Side-chain requirements of a minibinder against an RNase H type-1 domain

A surface that mixes exposed tryptophans with polar amides and flexible, positively charged side chains sets a binder two tasks: covering the aromatic rings, and compensating polar groups for the water they lose. The site considered here, on an RNase H type-1 domain-containing protein from the Terrabacteria group, is such a surface. All structures and binding effects below are computed predictions rather than measurements.

Target sequence: MAGTFEIVFDGGALGNPGKGYGSYRIAGPDGVVAHDRLDYGDGITNNQAEYRTLIAALERLAQHVGPDAPATTVAVRGDSNLVVNQVLGRWKVKHPDLQPLHRRAVGLLRAFGRSDVQWHRRDASVRVLGH

Starting binder sequence: SEFVDFLLDQMEQFEGMSDEEIKQYIDFQDIDADDYKKFIKESREEALELLKEKQKEYEEAGGESEELKEDIKLLKELIEFAKELMDLLKKVYG

Here is the predicted structure of the unmutated complex.
């Protein structure tokens, strides 16, 4: 079980666009690595907030494992159909504003030895993230 | 199954919406219409396969499992919902 981590992430905005926010939790073999909340300021869409939160979680895990990233397995769970399916390559990324975010998220995932990205229902996010 | 949960989420999202409201919802998501149509179709196909499995399990259990009976009922509802949504998407997006 060493080297296996789970990320749960959720992002959103008050308005679309509006004030963007997100939270994520990273759990590893020795317990919770991080559980952070983020504010993105104004002018953020729901989808941008979801992507930025995923990116922040992946960056945080990459910092935590450092040179061990190629030996790391990460399970990623979120309640955004768009972000999960775009990252999985099931859906095209047509919005120019999302294209650099998608590229960054996929690039970060590729640094880990194995990644498993799945969509889950919103209540699964609420159970982990508290909101 | 992820596909069954997806169909359930969409059915709940569209509850009480008119065809025009559903179209507006889909248009405002950053989702490609062709990808969405394909994903709904694939999700319905997975629900149909799961329904066959559940019906077989129900018969092998002697028709006595209330959990399987409820699963079968829900799957039939989701399969019909997906068909109705596919028909709408075909009309609206071609």
């Amino acid at each position: 079980m060493a080297g296996t981590f789970e990320i749960v992430f959720d992002g959103g905005a008050l308005g679309n666009p509006g004030k963007g926010y997100g939270s994520y939790r990273i759990a590893g073999p020795d317990g919770v690595v991080a559980h952070d909340r983020l504010d993105y300021g104004d002018g953020i869409t729901n989808n941008q907030a979801e992507y930025r939160t995923l990116i922040a979680a992946l960056e945080r895990l990459a910092q935590h494992v450092g040179p061990d990233a190629p030996a790391t397995t990460v399970a990623v769970r979120g309640d955004s159909n768009l972000v999960v399916n775009q990252v999985l390559g099931r859906w095209k990324v047509k919005h120019p504003d999302l294209q650099p975010l998608h590229r960054r998220a996929v690039g970060l995932l590729r640094a880990f030895g194995r990644s498993d990205v799945q969509w889950h229902r919103r209540d699964a996010s609420v159970r982990v993230l508290g909101h | 199954s992820e596909f069954v949960d997806f169909l359930l989420d969409q059915m709940e999202q569209f509850e009480g919406m008119s065809d025009e409201e559903i179209k507006q919802y889909i248009d405002f998501q950053d989702i490609d219409a062709d990808d969405y149509k394909k994903f709904i179709k694939e999700s319905r196909e997975e629900a149909l396969e799961l329904l066959k499995e559940k019906q077989k399990e129900y018969e092998e259990a002697g028709g006595e499992s209330e959990e399987l009976k409820e699963d079968i009922k829900l799957l039939k509802e989701l399969i019909e919902f997906a068909k109705e949504l596919m028909d709408l998407l075909k009309k609206v997006y071609g």

In the starting model, binder helix 1 lies against target N81, R90, W119 and R121. Binder helix 3 and the loop before it gather around target W91 and K92. Mutations always refer to the binder, and each mutant is made from the running best, initially this starting design, which is replaced only when a mutant improves on it.

F39V shrinks a helix 3 phenylalanine that rests against target R90 and W91. Where this mutation is made, predicted affinity falls steeply. The binder has no reliable placement, possibly because valine gives up the ring's packing and offers nothing in exchange.

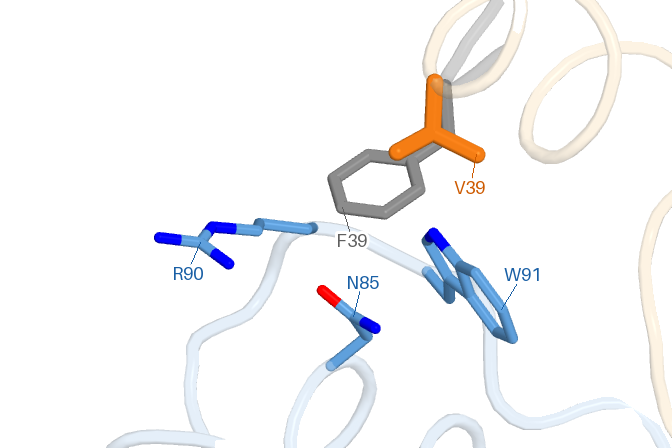
F39V near target N85, R90 and W91, with the old side chain gray, the new one orange and target residues blue. Dashes in these pictures mark polar contacts in a single prediction; only those that persist from model to model count as bonds in the text.

L8A trims a helix 1 leucine that only grazes target R121. It seems to leave predicted affinity intact. Alanine keeps the marginal contact, and binder E2 now meets target W119. The leucine probably contributes little to binding.

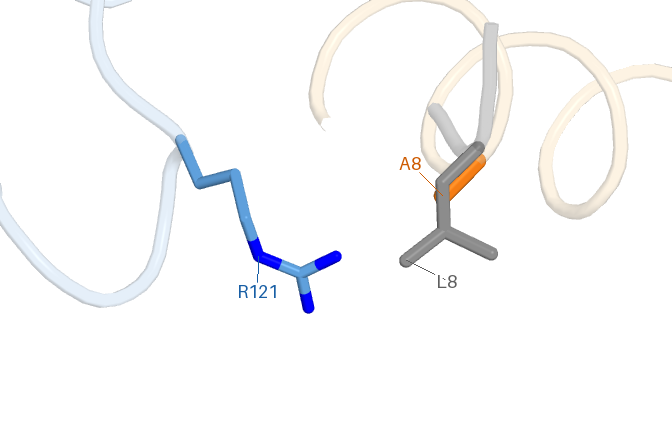
L8A beside target R121.

L8I/F39M/D87E alters the same leucine, the phenylalanine against target R90 and W91, and a helix 4 aspartate with no persistent target contact. The model reports essentially unaltered binding. Binder M39 lies against target N85 and W91, while I8 stays peripheral and E87 finds no partner. A long, flexible methionine may be an adequate substitute for the ring.

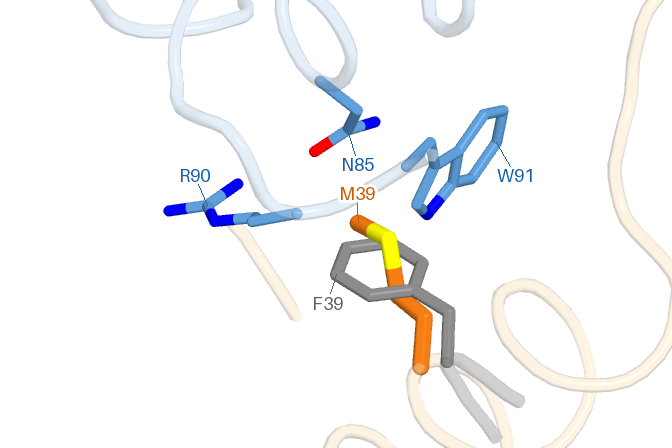
F39M with target N85, R90 and W91.

F6N replaces a helix 1 ring that leans on target N81 with a small amide. Compared with the running best, it is predicted to enhance affinity. Binder N6 hydrogen-bonds to target N81, and both it and binder E2 pack against target W119. An amide likely suits this spot because it can satisfy the target asparagine while still touching the tryptophan. F6N is carried forward.

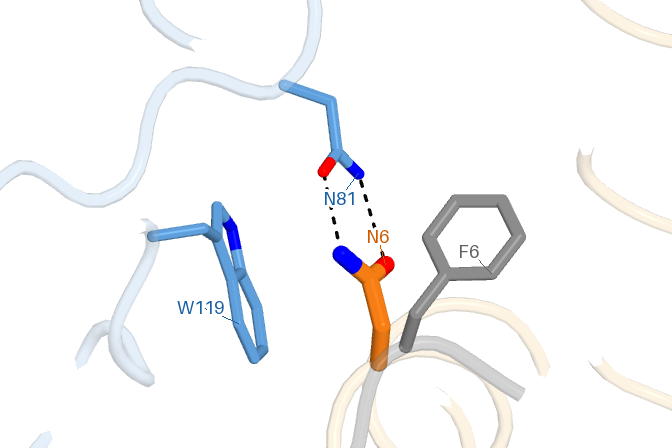
F6N with target N81 and W119.

F39I puts a branched aliphatic residue in place of the phenylalanine, which in the running best rests on target W91. With this change, computed affinity drops sharply, and no dependable complex emerges. The parallel with valine suggests that a purely nonpolar, beta-branched side chain fits poorly here.

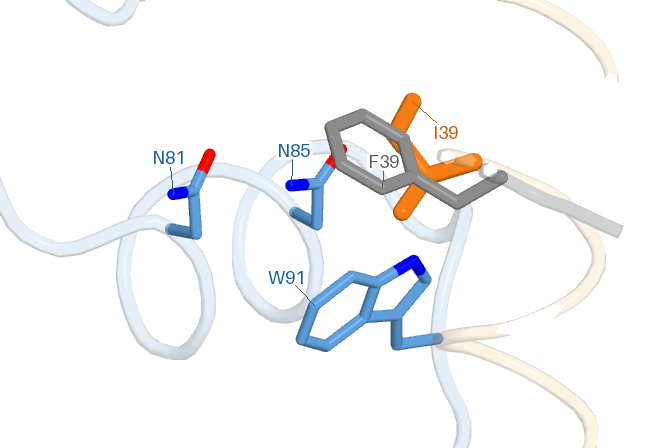
F39I with target N81, N85 and W91.

L8Y/F28S/D35M changes the leucine near target R121, a helix 2 ring against target N16, and a helix 3 aspartate. That aspartate touches target W91 and holds target K92 through both a salt bridge and a hydrogen bond to its backbone. The combination seems to diminish predicted affinity greatly, leaving the binding mode unresolved. Loss of the carboxylate is a plausible cause, although this mutant does not isolate it.

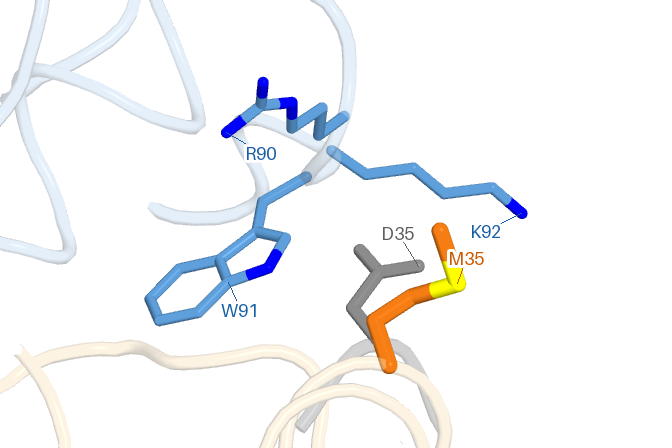
D35M with target R90, W91 and K92.

E2I/N6H/D9W replaces three helix 1 residues that touch target W119, of which E2 also pairs with target R90 and N6 bonds to target N81. The model returns severely impaired binding. Binder I2 meets target Q118, H6 keeps the bond to target N81, and W9 lies against target W119 and R122, while binder D30 loses its hydrogen bond to target N47. Added bulk or the removal of two negative charges near target arginines could be responsible.

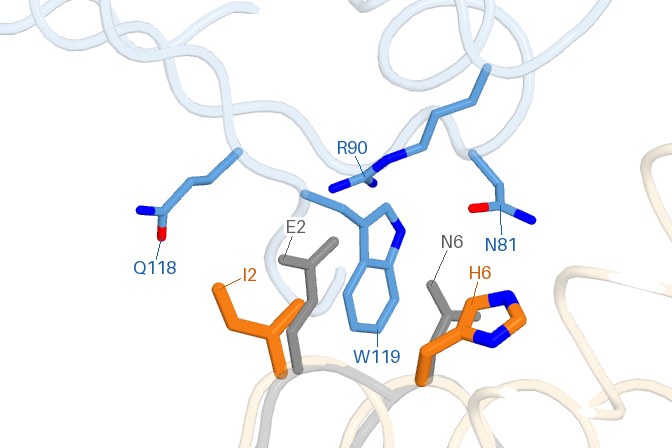
N6H and E2I with target N81, R90, Q118 and W119.

Y36F removes the hydroxyl from a helix 3 tyrosine that lightly brushes target W91. Relative to the running best, it is predicted to preserve affinity. The phenylalanine packs against the same tryptophan, so the hydroxyl appears dispensable. The running best keeps its tyrosine.

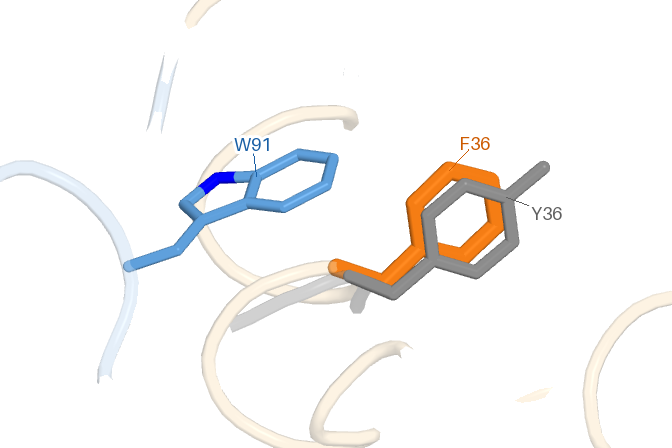
Y36F beside target W91.

N6F/E12Q/F28Y changes the asparagine bonded to target N81, a helix 1 glutamate paired with target R121, and the ring against target N16. Where these mutations are made, modelled affinity declines. Binder F6 touches target N81 without a hydrogen bond, Q12 trades the salt bridge for a hydrogen bond, and Y28 scarcely reaches target N16. Reversing the favorable F6N probably contributes, though the other two mutations may as well.

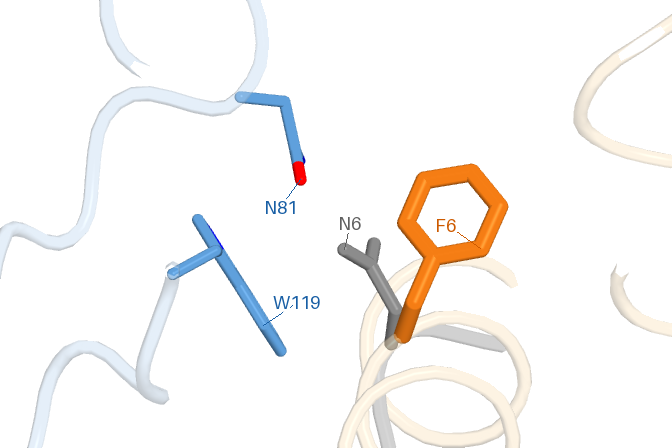
N6F with target N81 and W119.

F39T exchanges the phenylalanine on target W91 for a small hydroxyl-bearing residue. It seems to enhance predicted affinity. Threonine both packs against and hydrogen-bonds to target W91. Elsewhere, binder E2 gains contacts with target Q118 and the W119 backbone, and binder F3 with target R90, while the links from binder D30 to target N47 and from binder D32 to the charge of target K94 disappear. Threonine is beta-branched like valine and isoleucine, so its hydroxyl is the likely difference. F39T joins F6N in the running best.

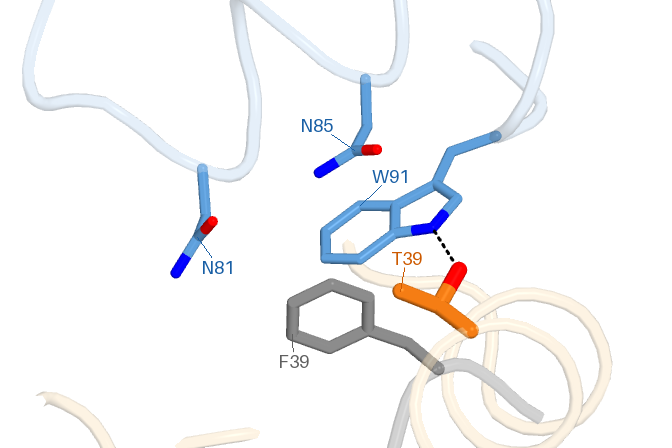
F39T with target N81, N85 and W91.

D9E/K38R/E46M lengthens the aspartate against target W119 and changes two helix 3 residues that lack stable target contacts. The calculation indicates improved binding. Binder E9 stays on target W119 and hydrogen-bonds to the backbone of target R122, binder R38 bonds to the backbone of target R90, and M46 remains unengaged. The recently gained E2 backbone bond and F3 packing are lost. Longer side chains reaching the target backbone may explain the gain, but no single mutation can be credited. All three are carried forward.

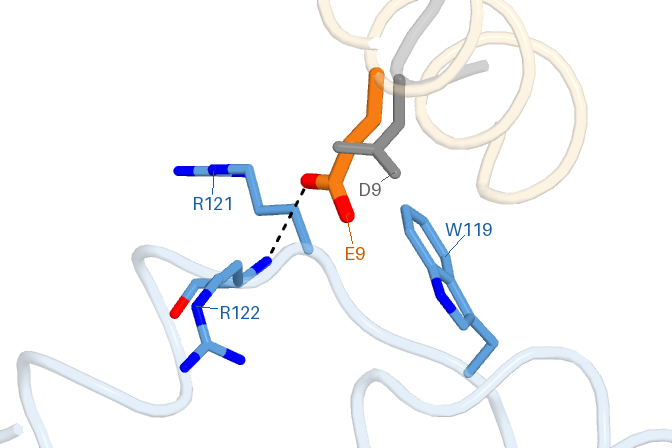
D9E with target W119, R121 and R122.

Q29M replaces a helix 2 glutamine in glancing contact with target N47. Against the running best, it is expected to preserve affinity, and it is not retained. Binder M29 hydrogen-bonds to target N47 through its own backbone, which suggests that the side chain matters little.

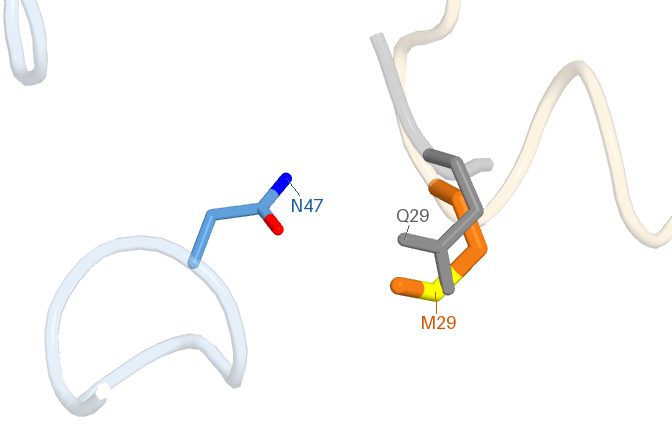
Q29M beside target N47.

Y36V removes the tyrosine ring, which now sits against target W91. With valine here, predicted affinity plunges. Valine still touches that tryptophan and binder E2 regains a salt bridge with target R90, but binder D30 loses its hydrogen bond to the backbone of target H95. Since phenylalanine was tolerated earlier, a large ring may help to position the binder's neighboring loop.

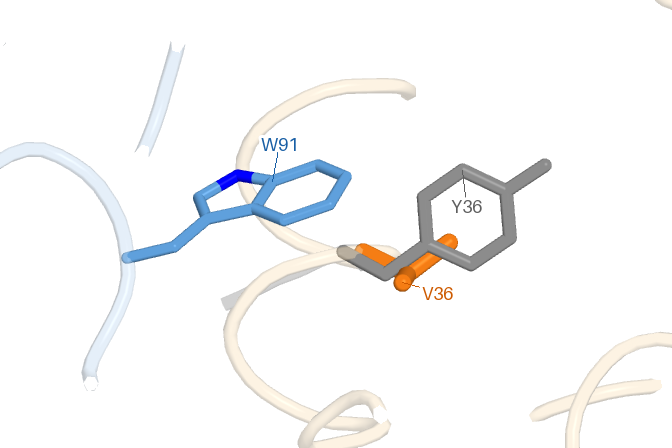
Y36V beside target W91.

N6L/Q10H/T39I replaces the hydrogen-bond partners of target N81 and W91, along with a helix 1 glutamine that just reaches target N81. Together these seem to diminish computed affinity drastically. No trustworthy arrangement is found, which is consistent with the loss of both polar groups and with the earlier isoleucine result, though the effects cannot be separated.

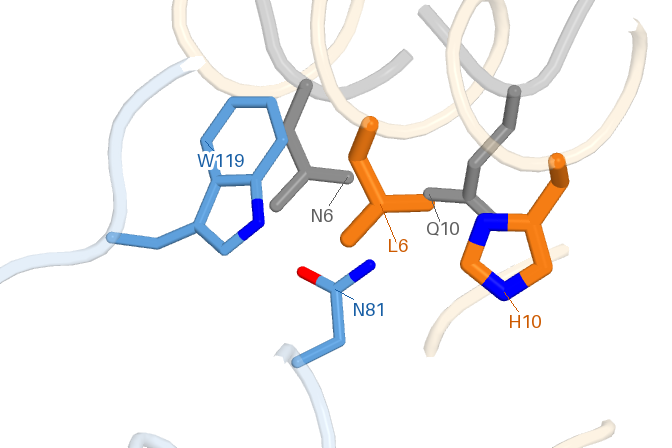
N6L and Q10H with target N81 and W119.

N6F/Q29M/T39F returns those same two hydrogen-bonding residues to phenylalanine and changes the glutamine near target N47. The prediction is strongly impaired binding. Binder F6 packs against target N81 and W119, and binder F39 against target W91, but neither forms a hydrogen bond, and binder D30 loses its bond to target H95. New contacts with target N47, R90 and R121 do not compensate. Because Q29M alone is neutral, the two reversions are the probable cause.

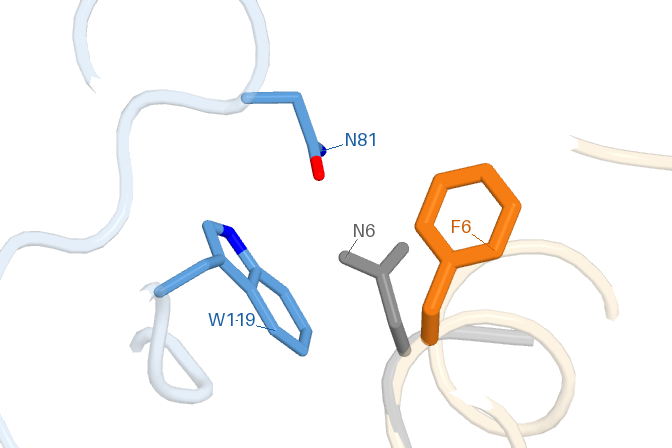
N6F with target N81 and W119.

D35Q substitutes a longer, neutral amide for the aspartate that touches target W91 and grips both the backbone and the charge of target K92. Compared with the running best, it is predicted to reduce affinity severely. The model cannot place the binder with confidence, implying that polarity alone is insufficient and that the charge, the short reach or both are needed.

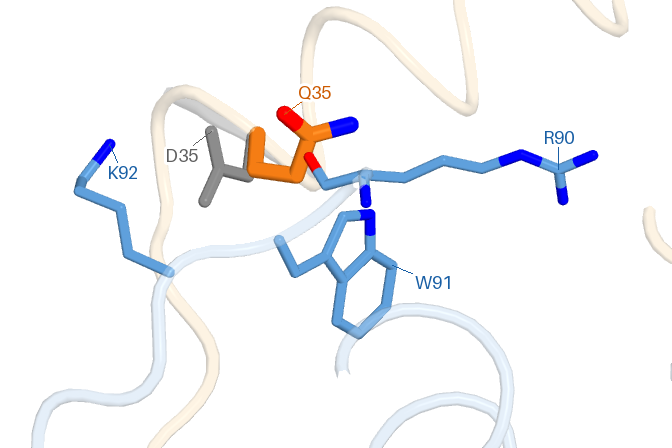
D35Q laid onto the earlier design's pose, with target R90, W91 and K92.

E9Y/Q29G/D35P alters the glutamate at target W119 and R122, the glutamine near target N47, and the aspartate holding target K92. Where all three are made, predicted affinity collapses and the docking becomes uncertain. Besides the loss of two carboxylates, proline and glycine may destabilize their helices.

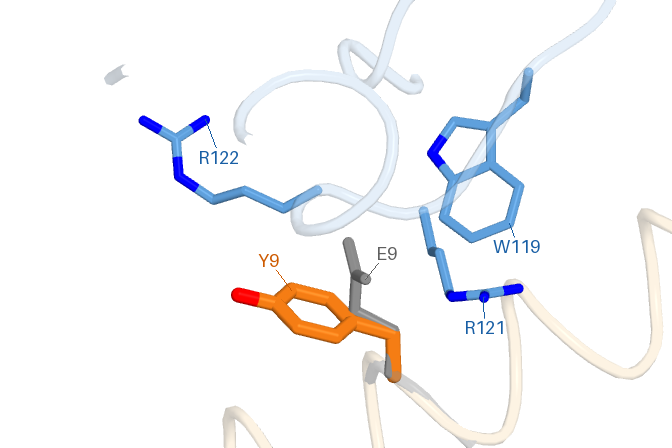
E9Y laid onto the earlier design's pose, with target W119, R121 and R122.

D35L gives the aspartate at target W91 and K92 a nonpolar replacement with similar branching. It seems to diminish modelled affinity greatly, and no convincing complex forms. Hydrophobic contact with the tryptophan apparently cannot replace the polar hold on the lysine.

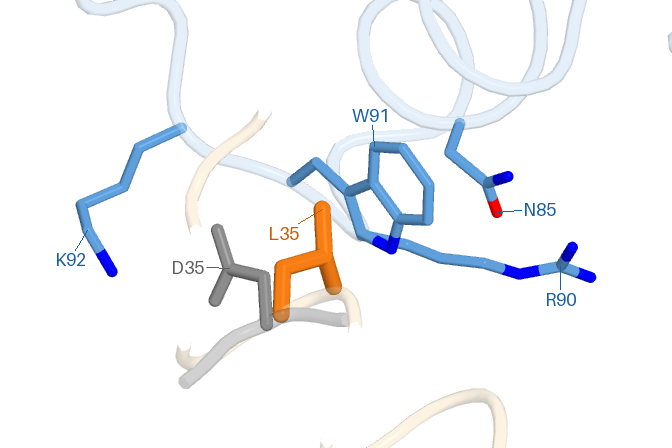
D35L laid onto the earlier design's pose, with target N85, R90, W91 and K92.

N6M places a flexible thioether where asparagine bonds to target N81 and touches target W119. The model reports impaired binding. Methionine keeps the tryptophan contact and binder E2 pairs with target R90, but the hydrogen bond is gone. As with phenylalanine here, packing alone appears to be worth less than packing with a polar partner.

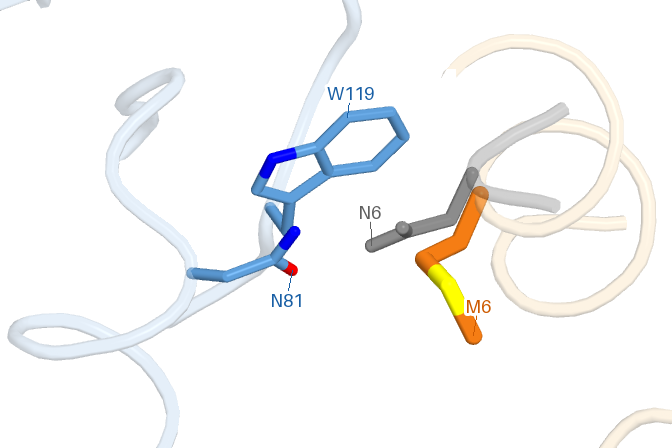
N6M with target N81 and W119.

The best design overall carries F6N/D9E/K38R/F39T/E46M. Its interface is modelled with confidence, and it is predicted to bind far better than the starting design.

Final binder sequence: SEFVDNLLEQMEQFEGMSDEEIKQYIDFQDIDADDYKRTIKESREMALELLKEKQKEYEEAGGESEELKEDIKLLKELIEFAKELMDLLKKVYG

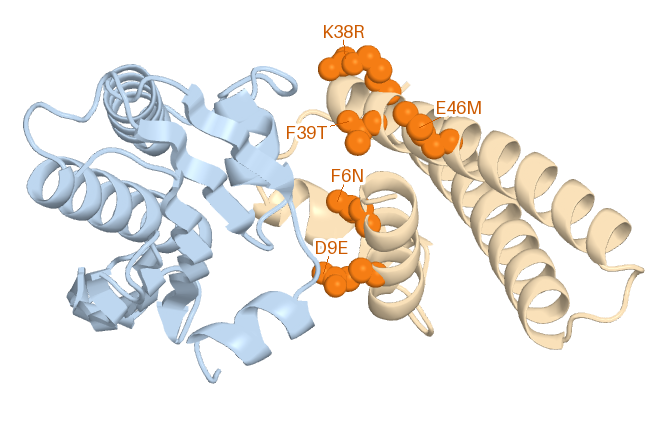
The whole final complex, with the target pale blue, the binder pale orange and side chains that differ from the start as orange spheres.

The predictions favor a binder that combines packing on the two target tryptophans with hydrogen bonds on or beside them. Around target W91 and K92, they favor aspartate at binder position 35, an aromatic ring at 36 and threonine at 39. The binder's unmutated loop, D30, I31 and D32, extends this patch to target K94 and H95. At target N81 and W119, they favor asparagine at binder position 6. Binder E9 and R38 add hydrogen bonds to the target backbone, although their predicted benefit is seen only jointly and alongside M46.

Binder positions 8 and 29 appear more permissive, accepting alanine and methionine respectively. The changes to avoid, according to the models, are a neutral residue at 35, valine in place of the ring at 36, valine or isoleucine at 39, and a hydrophobic side chain at 6 that leaves target N81 without its hydrogen-bond partner.